# Nanobody variants against a PilZ domain protein

A glutamate on a strand of the target, a PilZ domain-containing protein from Desulfobacterales, is the landmark of this site: the starting nanobody lays its CDR2 loop against it and forms backbone hydrogen bonds there.

Target sequence: MFWKEKQNNSEIFSFESNDRRSSYRVLPPANAPIVFKFGGEKVQMVNISAGGLAFKNKGFKSGDTQTIELLLPYQNVTLAPILEINTIDDQNVCHCRFREIGEDEVEAIHKYVLKRQKEVMQSQKASKNVTS

Starting nanobody: QVQLQESGGGLVQPGGSLRLSCAASGRTDRTYAMGWFRQAPGKGREFVASIFVILGHTDYTDSVKGRFTISRDNAKNTMYLQMNNLKPEDTATYYCARKTRGSIKLGPENFDHWGQGTQVTVSS

Predicted complex (target, then binder):
């Protein structure tokens, strides 16, 4: 039995989602972008999760696979996963998965993701305080 | 198979400087990082400095920050450790090592190829 969604300020319910495969993705801050090399070209990260990342394409194709180096700023640690391009969307963004990544590297990405989530939430609270 | 050969060790007075070199030969196509370790008599190998090969990110143990500088010449496949303001406690055998496996850890167990070592002695 499915209940209709109530759309008012204090009573919202949501559908069950079948999308359990997606990891939460975060964007680097606009003033501190993450740049890395893919195939010898400097590229800019769009977002990252524990399962992969997206970057703005520079002529790469689906299936292209490279070892990359990522410097994560909060922990100041360098990761060296193997990254594979799964798809390239109509905005010319490469959507990639990590093919080979160590368990401690995944944990480092998770910590980065959590730190970014908290920063975004705090920024949203600061915007509300200005308007009140 | 990779071979690592250190050079540049010696005897210096406190406050002196040395530059260590580590030449890598053979197959180096899976190198993620290079590092310097040191071992004083009766002690384990201690991490000194590392450099990642694509972006050049570096790490140093606290006791050498500001005095030692790691660098790499990719064309020569050679890593350097510039050691300034040397102190008696820097006396050790210095080893270069290669990291070929993905991990954020920099302990000696995470490096898989080692040079033979070069002696650095800091004594008046």
């Amino acid at each position: 039995m499915f209940w209709k969604e109530k759309q008012n300020n204090s009573e919202i319910f949501s559908f069950e989602s079948n999308d359990r495969r997606s990891s939460y993705r975060v964007l680097p801050p606009a003033n501190a972008p993450i740049v890395f090399k893919f195939g010898g070209e400097k590229v800019q990260m769009v977002n990252i999760s524990a399962g992969g990342l997206a970057f703005k394409n520079k002529g790469f194709k689906s299936g292209d696979t490279q070892t990359i180096e990522l410097l994560l700023p909060y922990q100041n640690v360098t990761l060296a996963p193997i990254l594979e391009i799964n798809t390239i969307d109509d905005q010319n963004v490469c959507h990639c998965r990590f093919r080979e990544i160590g368990e401690d590297e995944v944990e480092a990405i998770h910590k980065y993701v959590l730190k970014r989530q908290k920063e975004v939430m705090q920024s949203q609270k600061a915007s509300k305080n200005v308007t009140s | 198979q990779v071979q690592l050969q250190e050079s540049g060790g010696g005897l210096v007075q406190p406050g002196g400087s040395l530059r260590l070199s580590c030449a890598a030969s053979g197959r180096t196509d899976r190198t993620y990082a290079m590092g310097w370790f040191r071992q004083a008599p009766g002690k384990g190998r201690e991490f000194v400095a590392s450099i990642f090969v694509i972006l050049g990110h570096t790490d140093y143990t606290d006791s050498v920050k500001g005095r030692f500088t790691i660098s790499r010449d990719n064309a020569k496949n050679t890593m350097y450790l510039q050691m300034n303001n040397l102190k008696p406690e820097d006396t050790a055998t210095y080893y270069c090592a290669r990291k070929t496996r993905g991990s954020i850890k920099l302990g000696p167990e995470n490096f898989d190829h080692w040079g033979q070592g070069t002696q650095v002695t800091v004594s008046s």

That glutamate is target E69. Nearby, the binder's CDR1 meets target T67 and A80, while CDR3 reaches the target's helical residues D104 and E105. Numbering runs sequentially along each chain, not by an antibody scheme. All structures and binding effects here are computed predictions that only experiments could confirm.

Every substitution is in the binder, and each variant is built from and compared with the working design, the best one so far.

## F52R and H57L

Q: In CDR2, F52 rests against target E69 and T78, and H57 against target L71. What happens when they become arginine and leucine?

A: The variant ranks worse, with no reliable placement on the target. Losing the aromatic ring may matter, but the paired substitutions cannot be judged separately.

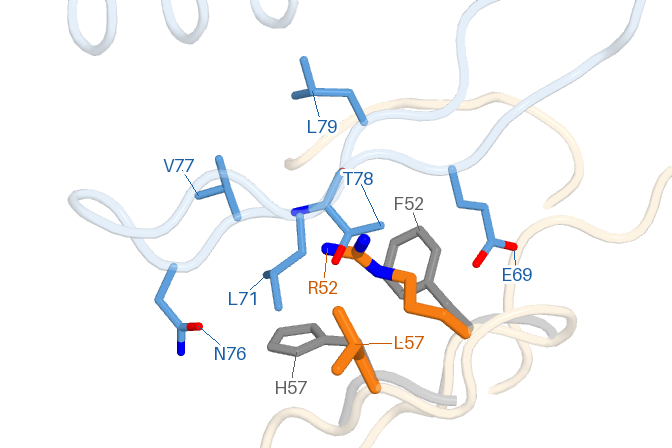
F52R and H57L laid onto the earlier pose, with old side chains gray, new ones orange, and target residues, including E69, L71 and T78, blue. The close-ups each come from a single predicted structure, whose polar contacts are dashed; the discussion ignores those that don't recur across predictions.

## F52L and D59Q

Q: Leucine replaces the F52 ring beside target E69 and T78, and glutamine replaces CDR2's D59, which only grazes target N76. How does the pair fare?

A: By the model, it is less likely to bind, and its position is uncertain. Leucine is still hydrophobic but may cover the target's strands less well; the part played by D59Q is unknown.

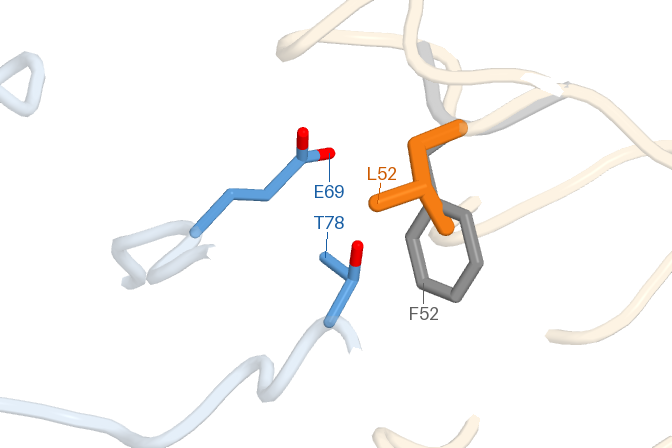
F52L overlaid on the earlier pose beside target E69 and T78.

## F52Y and S103N

Q: F52 gains a hydroxyl near target E69 and T78, while CDR3's S103, hydrogen-bonded to target D104, becomes asparagine. What follows from these modest changes?

A: The ranking is worse, and no convincing complex emerges. Both side chains grow, so either might crowd a close contact.

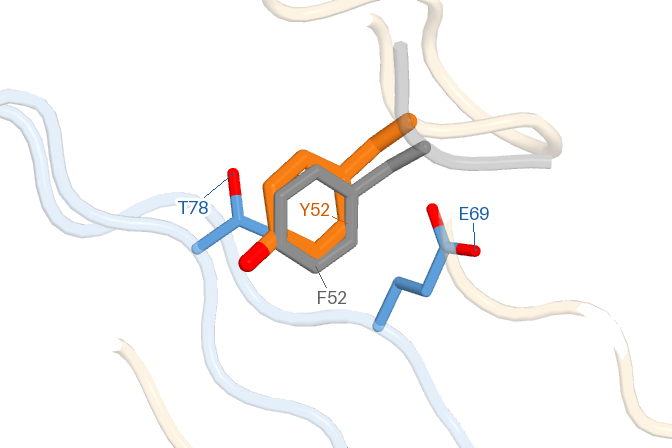
F52Y with target E69 and T78.

## F52L

Q: What if the only change is leucine in place of F52, against target E69 and T78?

A: This variant ranks worse and has no dependable pose. F52L is therefore unfavorable even without D59Q, suggesting that a flat ring suits this surface better than a branched side chain.

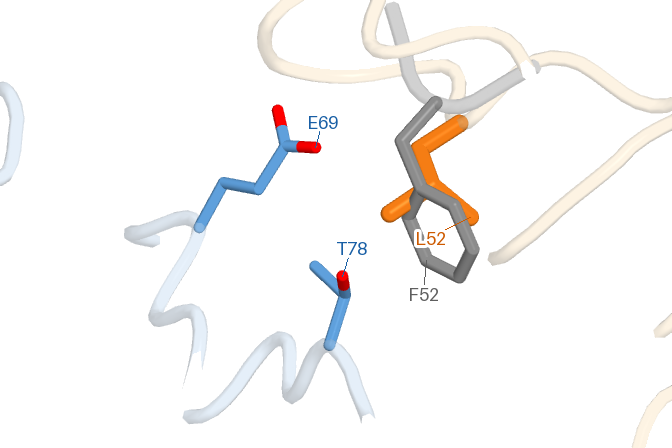
F52L with target E69 and T78.

## H57L and K105Y

Q: H57, lying against target L71, becomes leucine, and CDR3's K105, which brushes target D104, becomes tyrosine. How does this compare?

A: Binding is less likely, by the model, so the start remains the working design. New contacts cannot be assigned with confidence. Removing a positive charge near an acidic patch could contribute, though neither substitution is isolated.

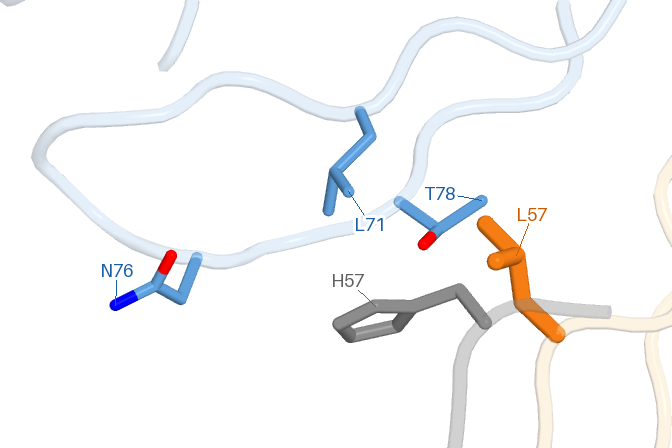
H57L with target L71, N76 and T78.

## I54N

Q: CDR2's I54 leans on target K37 and E69, with a backbone hydrogen bond to the latter. What does asparagine do here?

A: It ranks better, and this variant becomes the working design. N54 makes backbone hydrogen bonds to target K37 and E69, and its side chain both touches and hydrogen-bonds to E69. Farther off, binder R101 gains a hydrogen bond to the backbone of target A80 and contact with target I82. An amide plausibly suits the charged neighbors, although the CDR3 contacts may also help.

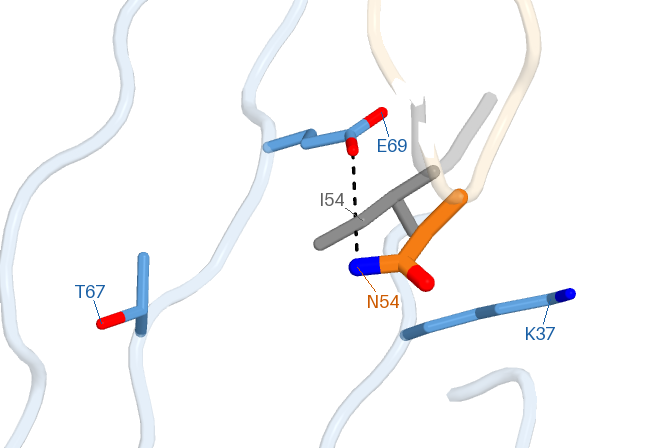
I54N with target K37, T67 and E69.

## S103N and I104H

Q: Binder S103 hydrogen-bonds to target D104. Binder I104 adds a backbone bond to that aspartate and nestles among target V77, D104 and E105. What if they become asparagine and histidine?

A: The variant ranks far worse and cannot be placed reliably. Asparagine may disturb serine's bonding geometry, or the polar histidine ring may fit poorly beside target V77.

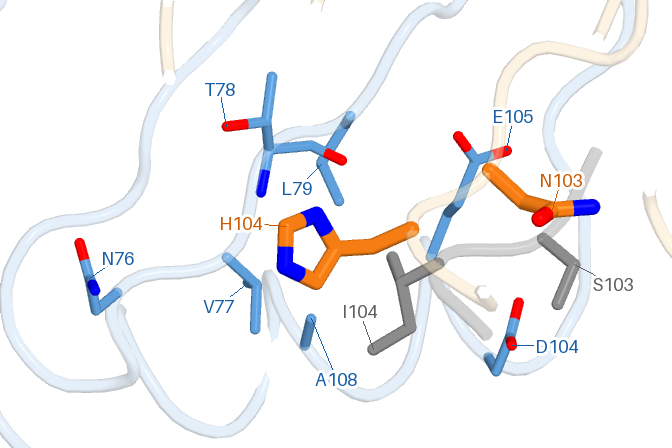
S103N and I104H laid onto the earlier pose near target V77, L79, D104 and E105.

## S103G

Q: Glycine removes the S103 side chain, a hydrogen-bond partner of target D104. How does the model respond?

A: It finds binding far less likely and offers no trustworthy pose. This single substitution shows that the serine matters to the prediction, probably through its hydroxyl, though glycine could also loosen the loop.

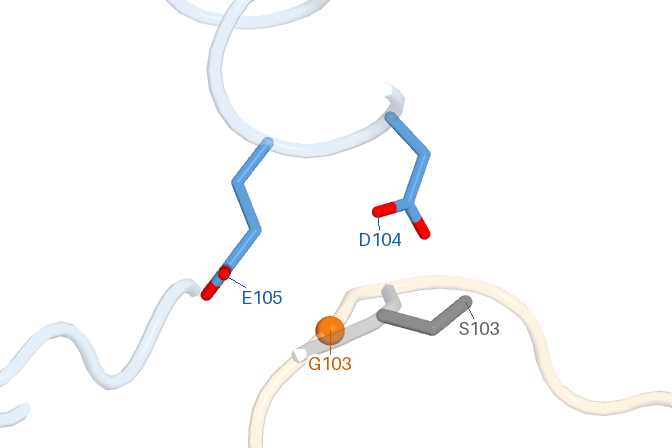
S103G with target D104 and E105.

## N54I and G107T

Q: N54, hydrogen-bonded to target K37 and E69, returns to isoleucine. CDR3's G107, which has no consistent target contact, becomes threonine. Where does this combination rank?

A: It ranks better, and both substitutions carry forward. I54 now fits against target K37, T67, I68 and E69, keeping the backbone bond to E69. Binder F52 gains contact with target A80, and binder R101 with target E100, while T107 makes no lasting contact.

Isoleucine ranks below asparagine when position 107 is glycine, so the reversal alone is an unlikely explanation. The variant differs from the start only by G107T, which points to an indirect benefit from threonine, perhaps a steadier CDR3.

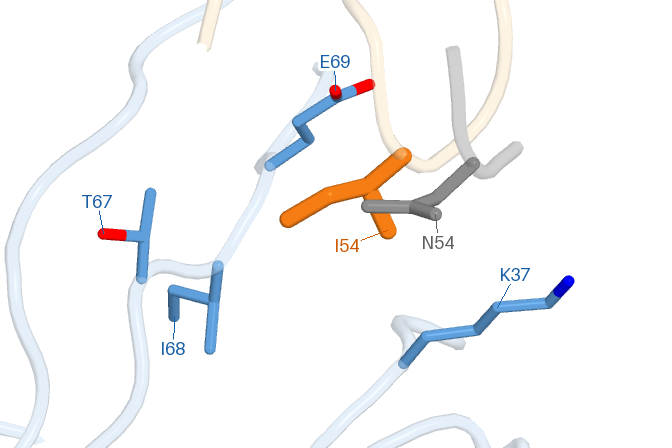
N54I with target K37, T67, I68 and E69.

## V53Y and H57S

Q: In CDR2, V53 has a backbone hydrogen bond to target E69. H57 now touches target L71 and T78 and hydrogen-bonds to the latter. What comes of tyrosine at 53 and serine at 57?

A: The pair is more likely to bind, by the model, and joins the working design. S57 hydrogen-bonds to target E69 through both backbone and side chain and still touches target T78. Y53 only skims E69. A small hydroxyl beside the glutamate is a plausible advantage, but neither substitution is tested alone.

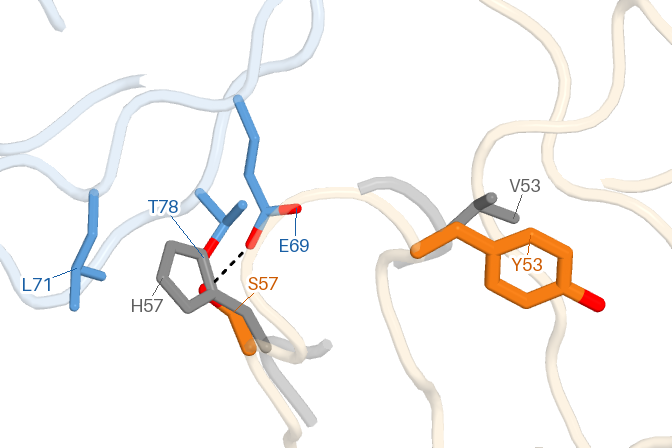
V53Y and H57S with target E69, L71 and T78.

## S57L and G102R

Q: Leucine replaces S57, which bonds to target E69 and touches target T78. Arginine replaces the binder's G102, a CDR3 residue in light contact with target E100, G102, D104 and E105. What is the result?

A: A far worse ranking follows, with no settled pose. Although the nearby acids could attract arginine, the loop may need glycine's small size or flexibility. Losing the serine hydroxyl could also contribute.

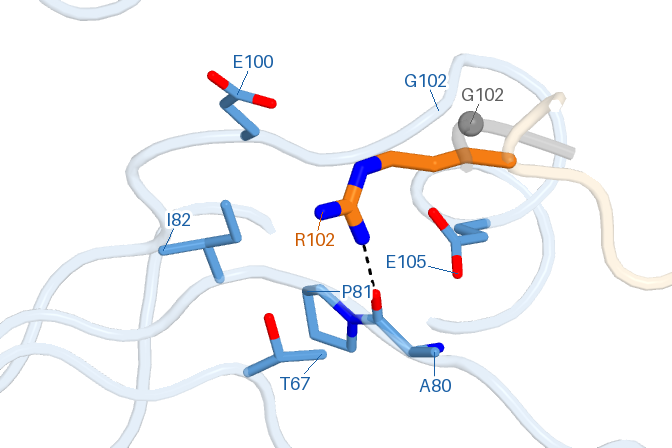
Binder G102R near target A80, I82, E100 and E105.

## G56D and S57L

Q: CDR2's G56, at the fringe of target E69, becomes aspartate, while S57, against target E69 and T78, becomes leucine. How does this pairing do?

A: It ranks about the same, and the working design is retained. L57 lies against target L71 and T78 without serine's bonds to E69. Binder Y53 gains a backbone bond to target E69, while binder Y32 loses contact with target T67. These changes may offset one another. Tolerance of leucine here casts suspicion on G102R in the previous variant, without proving it responsible.

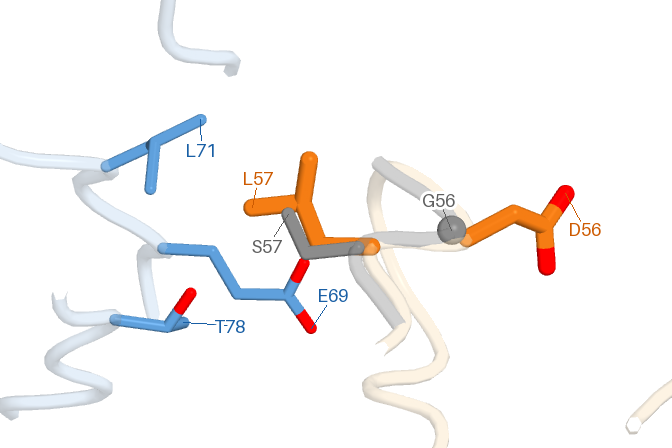
G56D and S57L with target E69, L71 and T78.

## L55D

Q: CDR2's L55 sits against target K37 and E69 and forms a backbone hydrogen bond to E69. What happens with aspartate?

A: The model rates the variant far less likely to bind and cannot place it with confidence. Aspartate might pair with target K37, but repulsion from target E69 and the loss of nonpolar surface probably outweigh that.

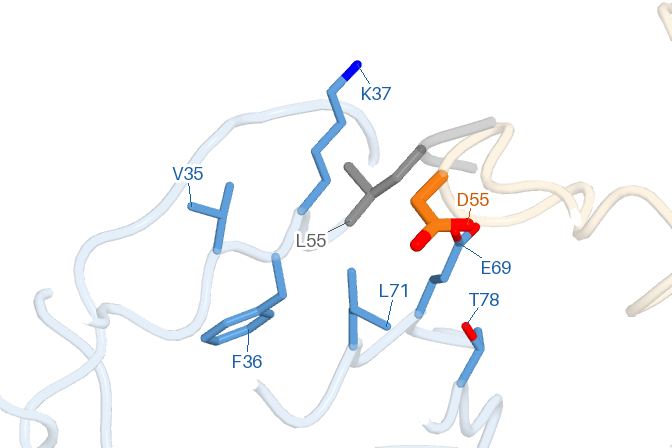
L55D overlaid on the earlier pose near target V35, K37, E69 and L71.

## L55N and S103H

Q: L55, beside target K37 and E69, becomes neutral asparagine, and S103, bonded to target D104, becomes histidine. How does this variant rank?

A: Far worse, and no credible complex is predicted. Both polar replacements for L55 are consistent with a need for hydrophobic contact, but changing the sensitive S103 could also account for this result.

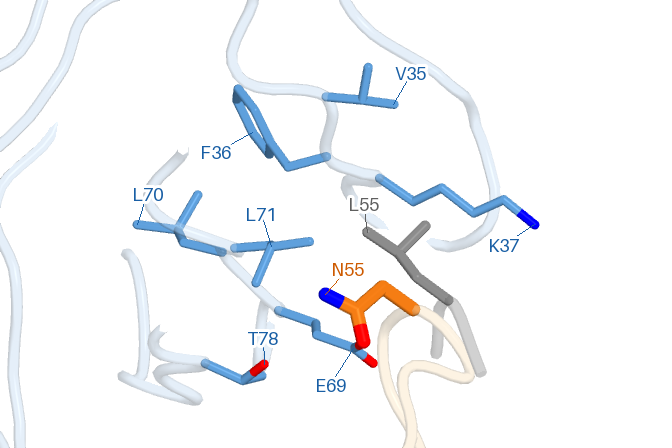
L55N laid onto the earlier pose near target V35, K37, E69 and L71.

## Y32W

Q: CDR1's Y32 covers target T67 and A80. What does the larger tryptophan ring change?

A: The ranking is essentially unchanged, so tyrosine stays. W32 touches target T67 but no longer A80, suggesting that another aromatic ring is tolerated while extra bulk adds little.

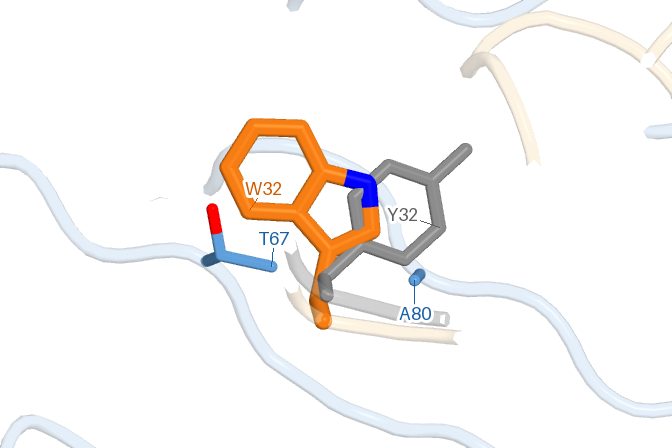
Y32W with target T67 and A80.

## The final design and what the target favors

The best design overall carries V53Y, H57S and G107T, with position 54 back at isoleucine. It ranks far better than the start, and its interface is predicted with confidence.

Final nanobody: QVQLQESGGGLVQPGGSLRLSCAASGRTDRTYAMGWFRQAPGKGREFVASIFYILGSTDYTDSVKGRFTISRDNAKNTMYLQMNNLKPEDTATYYCARKTRGSIKLTPENFDHWGQGTQVTVSS

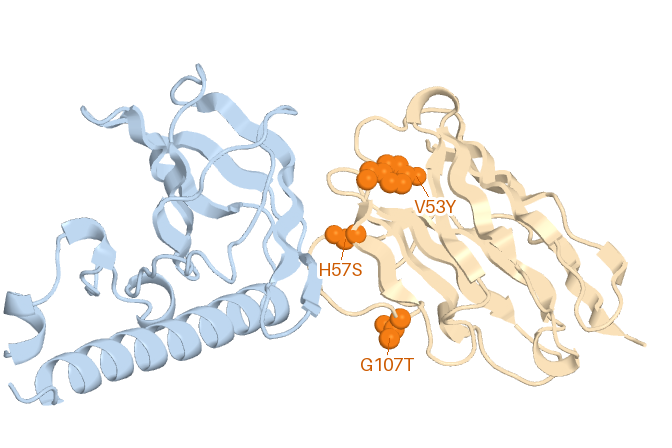
The final complex, with the target pale blue, the binder pale orange, and the side chains changed by V53Y, H57S and G107T as orange spheres.

The predictions favor a CDR2 that surrounds target E69 with hydrogen bonds and nonpolar contact. On the binder, that means phenylalanine at 52, leucine at 55, and isoleucine or asparagine at 54. Serine at 57 is favored together with tyrosine at 53, although leucine at 57 does about as well alongside G56D. In CDR1, either tyrosine or tryptophan serves at 32.

In CDR3, the predictions favor a small hydroxyl at binder 103 facing target D104, and threonine at 107 despite its lack of steady contact. The best design also keeps hydrophobic I104 against target V77 and L79, and R101, which hydrogen-bonds to target T67 and A80 and forms a salt bridge with target E100. Neither of these binder positions is varied alone.

The clearest things to avoid, by the model, are leucine at binder 52, aspartate at 55 and loss of the serine at 103. Arginine at 102 and histidine at 104 are also suspect, though that evidence comes only from paired substitutions.